Q: What is the target?

A: A bacterial protein of the DUF1108 family, or possibly one domain of it. The site spans strands, loops and a short helical stretch.

Q: The binder is an antibody Fv, numbered sequentially along each chain.

The target sequence is: MYYKTDDVCQKIINVDGFDFRLRVKKRAYSVEIVVLDHEGNSIDGILVSDENDLYTALDILKQSIYEWIGY

The starting antibody is: VH: EVQLQQSGPELVKPGASVKMSCKASGYTFDDDIMHWVKQKPGQGLEWIGFIMREYGVQKYNEKFKGKATLTSDKSSSTAYMELSSLTSKDSAVYYCARDDYNMSAMDYWGQGTTLTVSS VL: DVLMTQTPLSLPVSLGDQASISCRSSQSLVNNDGYNVLEWYLQKPGQSPKLLIYKGSDRASGVPDRFSGSGSGTDFTLKISRVEAEDLGVYYCFQRRYIPYTFGGGTKLEIK

Here is the predicted structure of the unmutated complex.
């Protein structure tokens, strides 16, 4: 659970035992989603048209996370 | 005023790579998303991908994965596109276009960079 | 990929005429908030494309009110109420509901 600041929210997600930061930013009519590692390095990002597409976006971003881990 | 200044025309041989630039000015470089678009001579527009310039992360049209590489340099407010393994099919005008935060649409475009790949 | 079909391919007009350009998508472009994720661009000869309409019907800053966008879902229309010489060029619709984002094939607005 995150506080909104300037329409930005963050959530910790755990993938295969590793924590990643999911940064969600609501734009005027789109949602920007970025995944960062625990050191703040950017791994991947995507634009979706609304927050209800978040689960589809997360599936895509998890593939990038697996590649980052070294699969 | 917002400006996107793209690098000059390129004439290259097949098999080479080229890296073109798009320098942004006239607005604050935060939360900026830059699109790249291809237009073959006398033909329509094709979306290549975008880069989230703040984070250095990209999304590509699958057709251009392995062909195009998008990068950015925050300190110079410049986005780059590199095209590899060039063929005559890559001859086109390439545009950069800013994704406006409020409209979520490409409100400012660069002037285009003409790439000619000739054998 | 979402196919964007524009009609007509070429639209000859006289100055002062009304013009109507159609764009049809192979999938619905309405997002879950009810917005159409559809844009219209004009590319004048020798120039870069210019944003005209976003969200299916909203005019971008500086775009004259003779331009109007309408439609929803899969069927969209751009209308120009009184064509002026500066309106000539190629019009493209563009969807950003689904990656890869795709343009329509274009409609050339030209003088009869």
């Amino acid at each position: 659970m995150y506080y909104k600041t300037d329409d930005v929210c963050q959530k910790i997600i755990n993938v295969d035992g590793f924590d990643f930061r999911l940064r969600v930013k609501k734009r005027a009519y789109s949602v920007e989603i970025v995944v960062l590692d625990h050191e703040g390095n950017s791994i991947d990002g995507i634009l979706v048209s609304d927050e209800n597409d978040l689960y589809t976006a997360l599936d895509i971003l998890k593939q990038s996370i697996y590649e980052w881990i070294g699969y | 005023e917002v400006q996107l200044q793209q690098s000059g025309p390129e004439l290259v041989k097949p098999g080479a790579s080229v890296k073109m630039s798009c320098k942004a000015s006239g607005y604050t470089f935060d939360d900026d998303i830059m699109h790249w678009v291809k237009q073959k001579p006398g033909q329509g527009l094709e979306w290549i991908g975008f880069i989230m310039r703040e984070y250095g992360v990209q999304k590509y049209n699958e057709k251009f994965k392995g062909k195009a590489t998008l990068t950015s340099d925050k300190s110079s407010s410049t986005a780059y596109m590199e095209l590899s393994s060039l063929t005559s099919k890559d001859s086109a005008v390439y545009y950069c276009a800013r994704d406006d935060y409020n409209m979520s649409a490409m409100d400012y475009w660069g002037q285009g960079t003409t790439l000619t790949v000739s054998s | 990929d979402v196919l964007m079909t524009q009609t007509p391919l070429s639209l000859p007009v006289s100055l002062g005429d009304q013009a109507s350009i159609s764009c049809r998508s192979s999938q619905s472009l309405v997002n879950n908030d009810g917005y159409n994720v559809l844009e219209w661009y004009l590319q004048k000869p020798g120039q870069s494309p210019k944003l005209l309409i976003y969200k299916g019907s909203d005019r971008a800053s500086g775009v004259p009110d003779r331009f109007s966008g309408s439609g929803s879902g899969t069927d969209f229309t751009l209308k120009i109420s009184r064509v002026e010489a500066e309106d000539l060029g190629v019009y493209y619709c563009f969807q950003r509901r689904y990656i890869p984002y795709t343009f329509g094939g274009g409609t050339k607005l030209e003088i009869k």

What kind of evidence is there?

A: All structures and outcomes here are computed predictions about the interface, not measurements.

Q: The first round substitutes K to Y at heavy-chain position 59 and Y to W at light-chain position 54. Does that favour binding?

A: It is predicted to make little difference, so the start remains the current lead. In CDR-H2, Y59 still lies against target I46 but gives up lysine's salt bridge to D44 and hydrogen bond to the G45 backbone. Framework W54 gains contact with target Y29, so losses and gains may cancel.

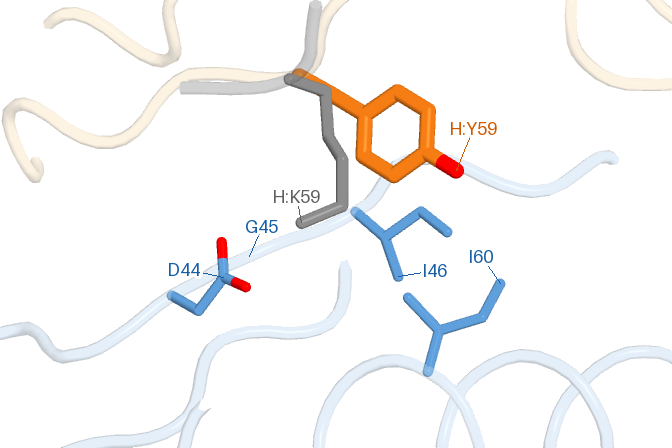
Heavy-chain K to Y at position 59 near target D44, G45 and I46, with the old side chain gray, the new orange and target residues blue. Each close-up shows one of several predicted models, with close polar atoms joined by dashes; the text follows the consensus of the predictions, so the two can differ.

Q: Is S to D at heavy-chain position 104, with Y to I at light-chain position 54, an improvement?

A: Yes, a predicted improvement, and both carry forward. In CDR-H3, serine touches target Y29 and hydrogen-bonds to S30. Aspartate does the same, adding a salt bridge to R27 and hydrogen bonds to the Y29 and S30 backbone. Light-chain position 54 only grazes target Y29 either way, so aspartate is the likelier cause, though the pairing leaves that unproven.

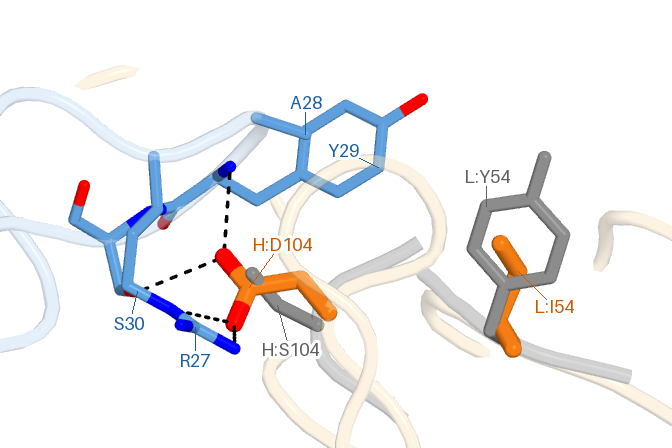
Heavy-chain S to D at position 104 and light-chain Y to I at position 54, with target R27 through S30.

Q: Is binding lost with D to W at heavy-chain position 31?

A: No, it is predicted to hold, and the current lead stays. This CDR-H1 residue trades a salt bridge with target K25 for packing against it, so the charge pair seems dispensable.

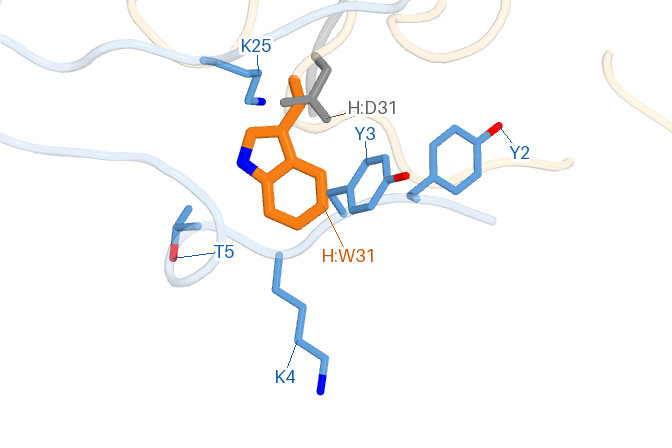
Heavy-chain D to W at position 31, with target Y2 through T5 and K25.

Q: How does D to E at light-chain position 33 rank?

A: Level with the current lead in predicted binding. In CDR-L1, aspartate hardly reaches target D50, and the longer glutamate approaches E51. Neither acid finds a complementary partner.

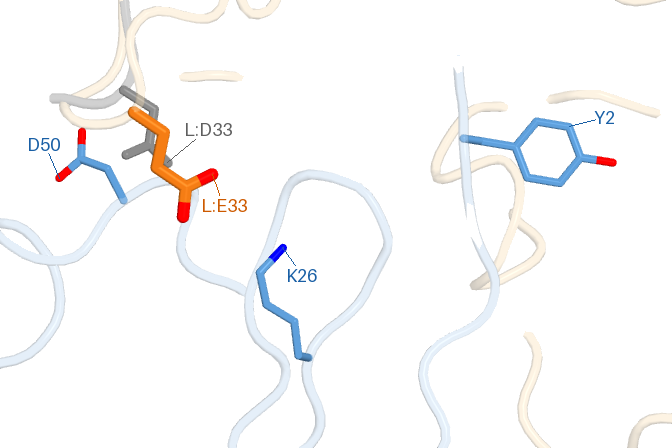
Light-chain D to E at position 33, with target Y2, K26 and D50.

Q: Do D to R at heavy-chain position 100 and Y to I at light-chain position 101 help or hinder?

A: Neither, by prediction, so both are dropped. Heavy-chain position 100 loses its backbone hydrogen bond to target R27, and light-chain position 101 its faint contact with target L47. New contacts elsewhere with target A28 and Y29 may compensate.

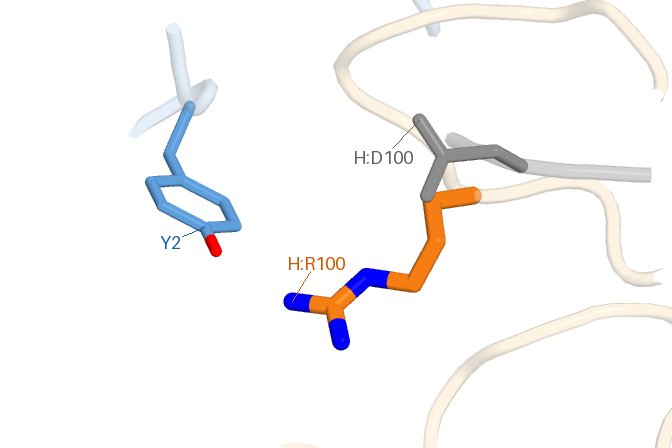
Heavy-chain D to R at position 100, with target Y2.

Q: Does Q to E at heavy-chain position 58 improve on the current lead?

A: No, its modelled binding is on par. Glutamine in CDR-H2 only brushes target D44, and glutamate makes no lasting contact.

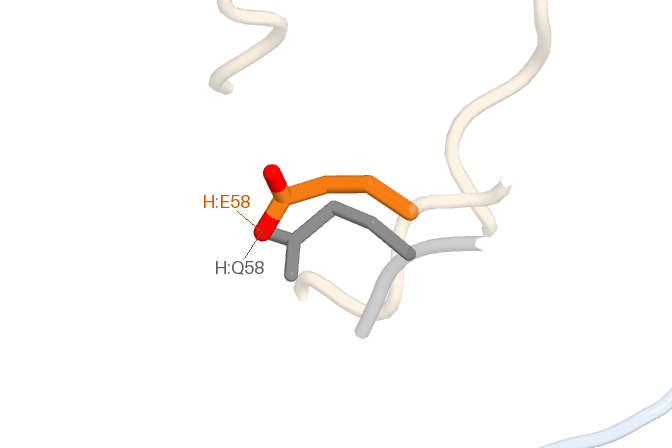
Heavy-chain Q to E at position 58, with no target residue close enough to draw.

Q: Does Q to N at that same position cost any binding?

A: No, predicted binding is preserved, and the current lead stands. The shorter amide also stays clear of the target, suggesting this side chain contributes little.

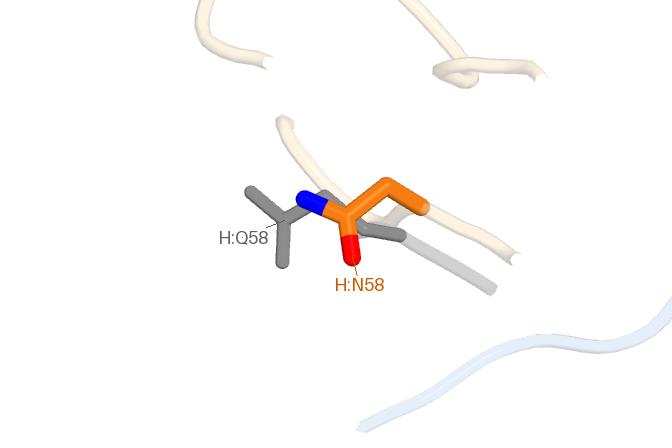
Heavy-chain Q to N at position 58, with no target residue within drawing range.

Q: Where does N to K at light-chain position 32 rank?

A: Alongside the current lead in the predictions. This CDR-L1 residue keeps its backbone hydrogen bond to target D50 and contact with N52, exchanging packing on D50 for a salt bridge with D53. Lysine complements this acidic patch, but the cost of shedding water may offset that.

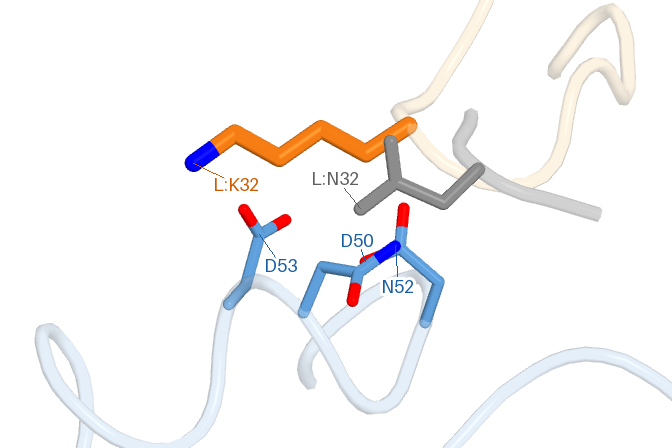
Light-chain N to K at position 32, with target D50, N52 and D53.

Q: What does F to W at heavy-chain position 50 do to binding?

A: It is predicted to favour binding, and joins the current lead. Phenylalanine in CDR-H2 rests on target L47, whereas tryptophan covers both I46 and L47. Heavy-chain M52 and V57 also gain contact with target V34 and G45, respectively. Burying more of this nonpolar strand plausibly outweighs the lost salt bridge between heavy-chain E54 and target K25.

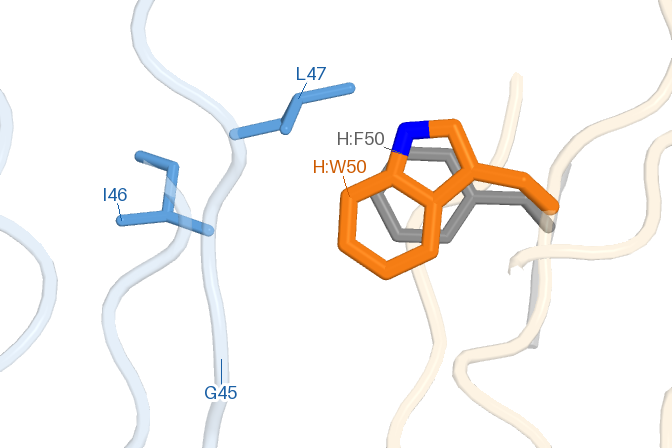
Heavy-chain F to W at position 50, with target G45, I46 and L47.

Q: Is I to Y at heavy-chain position 33 an improvement?

A: No, it is a large predicted step backward. Isoleucine in CDR-H1 packs against target L47. Tyrosine also reaches R27 and hydrogen-bonds to E32, but heavy-chain W50 loses target I46, and heavy-chain V57 loses target G45. The ring may crowd the neighbouring packing.

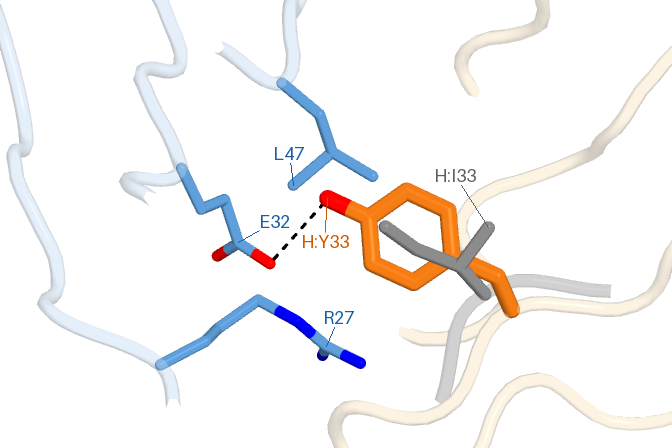
Heavy-chain I to Y at position 33, with target R27, E32 and L47.

Q: Is binding lost with D to W at heavy-chain position 104 plus R to Y at light-chain position 96?

A: Yes, predicted binding falls sharply. W104 lies against target Y29, S30 and S49 but forfeits aspartate's salt bridge and hydrogen bonds. In CDR-L3, position 96 loses its marginal contact with target L47 and S49, and heavy-chain W50 slips off L47. This round cannot apportion the damage.

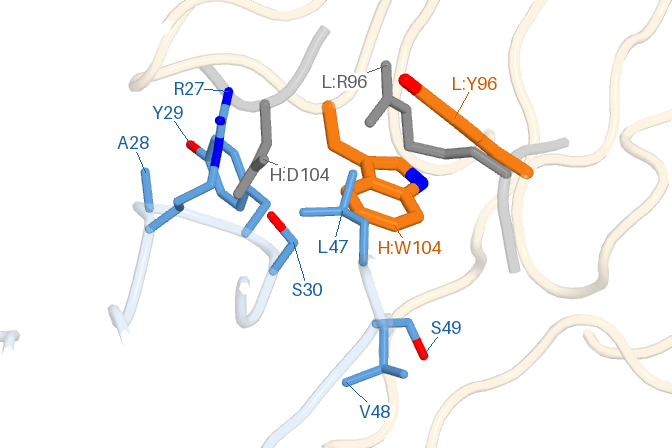
Heavy-chain D to W at position 104 and light-chain R to Y at position 96, with target R27 through S30 and L47 through S49.

Q: How do two light-chain substitutions rank, N to R at position 31 and Y to F at position 101?

A: Level in computed binding, so neither is kept. R31 retains asparagine's contacts with target S49 and D50 and adds a hydrogen bond to the Y29 backbone. However, light-chain N32 loses its backbone bond to target D50, perhaps cancelling the gain. F101 gives up only a glancing contact with target L47.

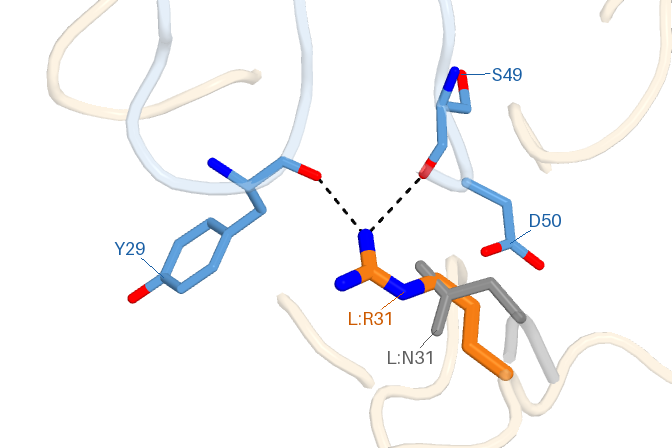
Light-chain N to R at position 31, with target Y29, S49 and D50.

Q: Does D to W at heavy-chain position 104, alone, favour binding?

A: It disfavours binding in the model. Packing again replaces the polar network, and heavy-chain D99 also loses its salt bridge to target R27. That loop apparently prefers a small acid to bulk. The decline is milder than with the pair, suggesting the light-chain substitution at position 96 adds harm there.

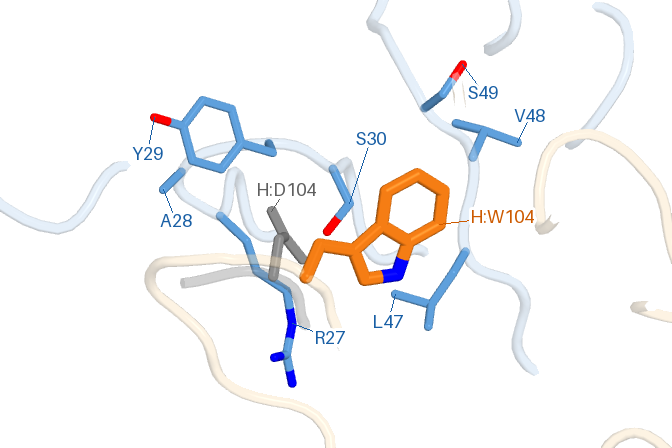
Heavy-chain D to W at position 104, with target R27 through S30 and L47 through S49.

Q: Is I to W at heavy-chain position 33 better than the current lead?

A: No, it is predicted to be far worse. Tryptophan keeps target L47 and hydrogen-bonds to E32, while heavy-chain K59 loses contact with target I46. Both aromatics gain contacts yet fare badly, which points to limited room here.

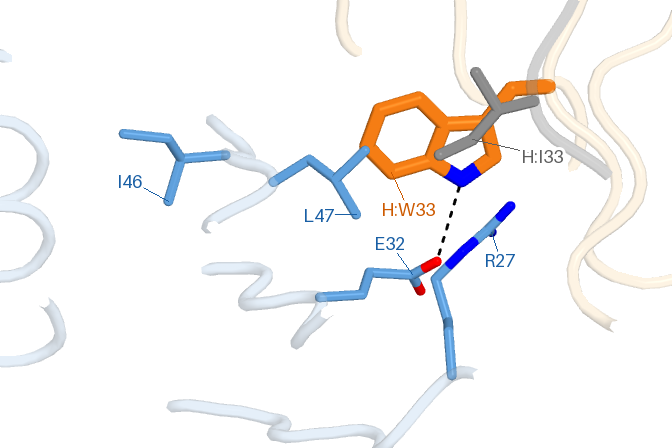
Heavy-chain I to W at position 33, with target R27, E32, I46 and L47.

Q: Does binding suffer with heavy-chain M to V at position 52 and N to D at position 102?

A: Yes, the predicted decline is large. Methionine in CDR-H2 spans target E32, V34, G45 and I46, whereas the shorter valine reaches only E32. Position 102 in CDR-H3 just skims target A28 either way. Lost packing is the likelier cause, though the added charge may contribute.

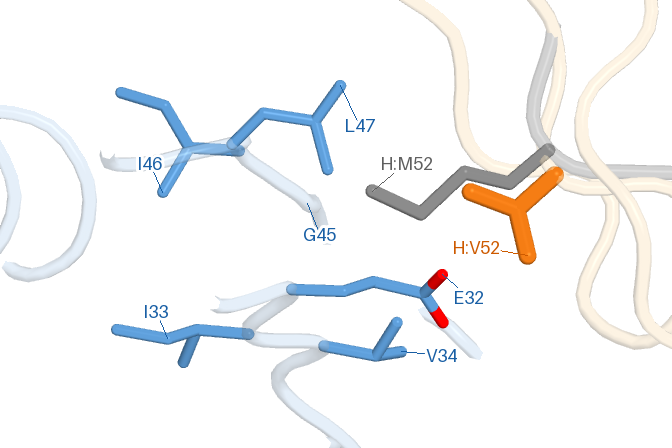
Heavy-chain M to V at position 52, with target E32 through V34 and G45 through L47.

Q: Where do D to E at heavy-chain position 31 and Y to R at light-chain position 35 rank?

A: Even with the current lead in predicted binding. Glutamate keeps the salt bridge to target K25 but packs less against it. In CDR-L1, arginine touches target Y29 where tyrosine has no stable contact, without evident benefit.

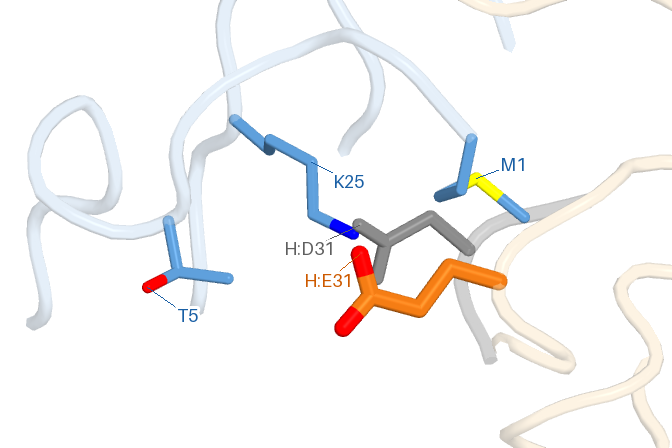
Heavy-chain D to E at position 31, with target M1, T5 and K25.

Q: Do N to Q at heavy-chain position 102 and Y to F at light-chain position 35 favour binding?

A: They are predicted to be neutral, and are not kept. Glutamine, like asparagine, scarcely meets target A28. Phenylalanine settles against target Y29, but extra contact there again brings no clear gain.

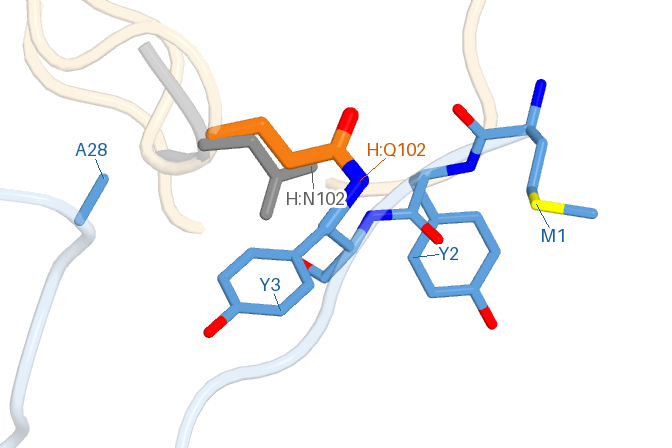
Heavy-chain N to Q at position 102, with target M1 through Y3 and A28.

Q: Is N to S at light-chain position 32 an improvement?

A: Yes, predicted binding improves, and it becomes the current lead. Serine gives up packing on target D50 and N52, keeps the backbone hydrogen bond to D50, and adds another through its hydroxyl. Light-chain R97 also gains contact with target D50. A short donor may fit this carboxylate better than asparagine or lysine.

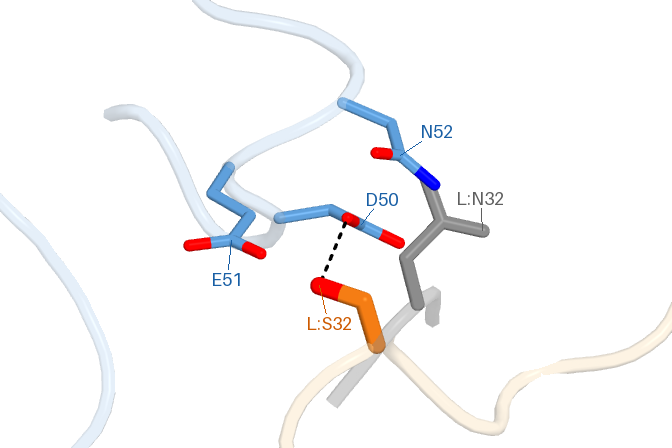
Light-chain N to S at position 32, with target D50, E51 and N52.

Q: Which design is best overall?

A: That one, carrying heavy-chain W50 and D104 and light-chain S32 and I54. It is predicted to bind far better than the start, with moderate confidence in the modelled interface.

Its sequence is: VH: EVQLQQSGPELVKPGASVKMSCKASGYTFDDDIMHWVKQKPGQGLEWIGWIMREYGVQKYNEKFKGKATLTSDKSSSTAYMELSSLTSKDSAVYYCARDDYNMDAMDYWGQGTTLTVSS VL: DVLMTQTPLSLPVSLGDQASISCRSSQSLVNSDGYNVLEWYLQKPGQSPKLLIIKGSDRASGVPDRFSGSGSGTDFTLKISRVEAEDLGVYYCFQRRYIPYTFGGGTKLEIK

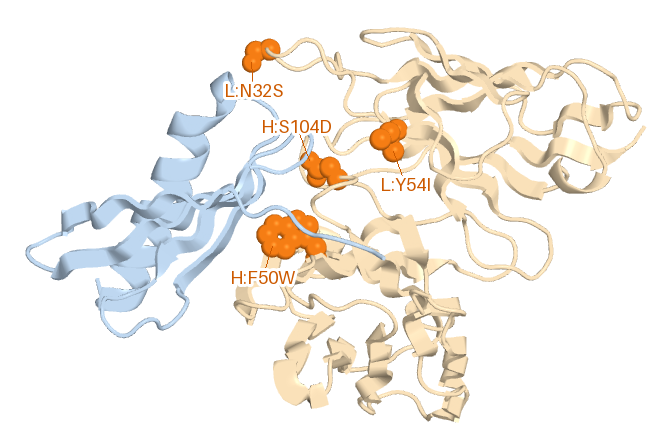
The final complex, with the target pale blue, the binder pale orange and side chains that differ from the start as orange spheres.

Q: What does this target want from a binder?

A: The predictions favour nonpolar cover over target V34, I46 and L47, from a broad tryptophan at heavy-chain position 50, a long methionine at 52 and a compact isoleucine at 33. At the target's R27 to S30 loop, they favour aspartate at heavy-chain position 104, with heavy-chain D99 also pairing with R27. At target D50, they favour a small hydrogen-bond donor at light-chain position 32, with light-chain R97 bridging to target D50 and D53.

Heavy-chain positions 31 and 58 and light-chain positions 33 and 35 tolerate the substitutions tried, without predicted gain. The predictions argue against large aromatics at heavy-chain position 33, tryptophan at 104 and, less certainly, a shorter side chain at 52.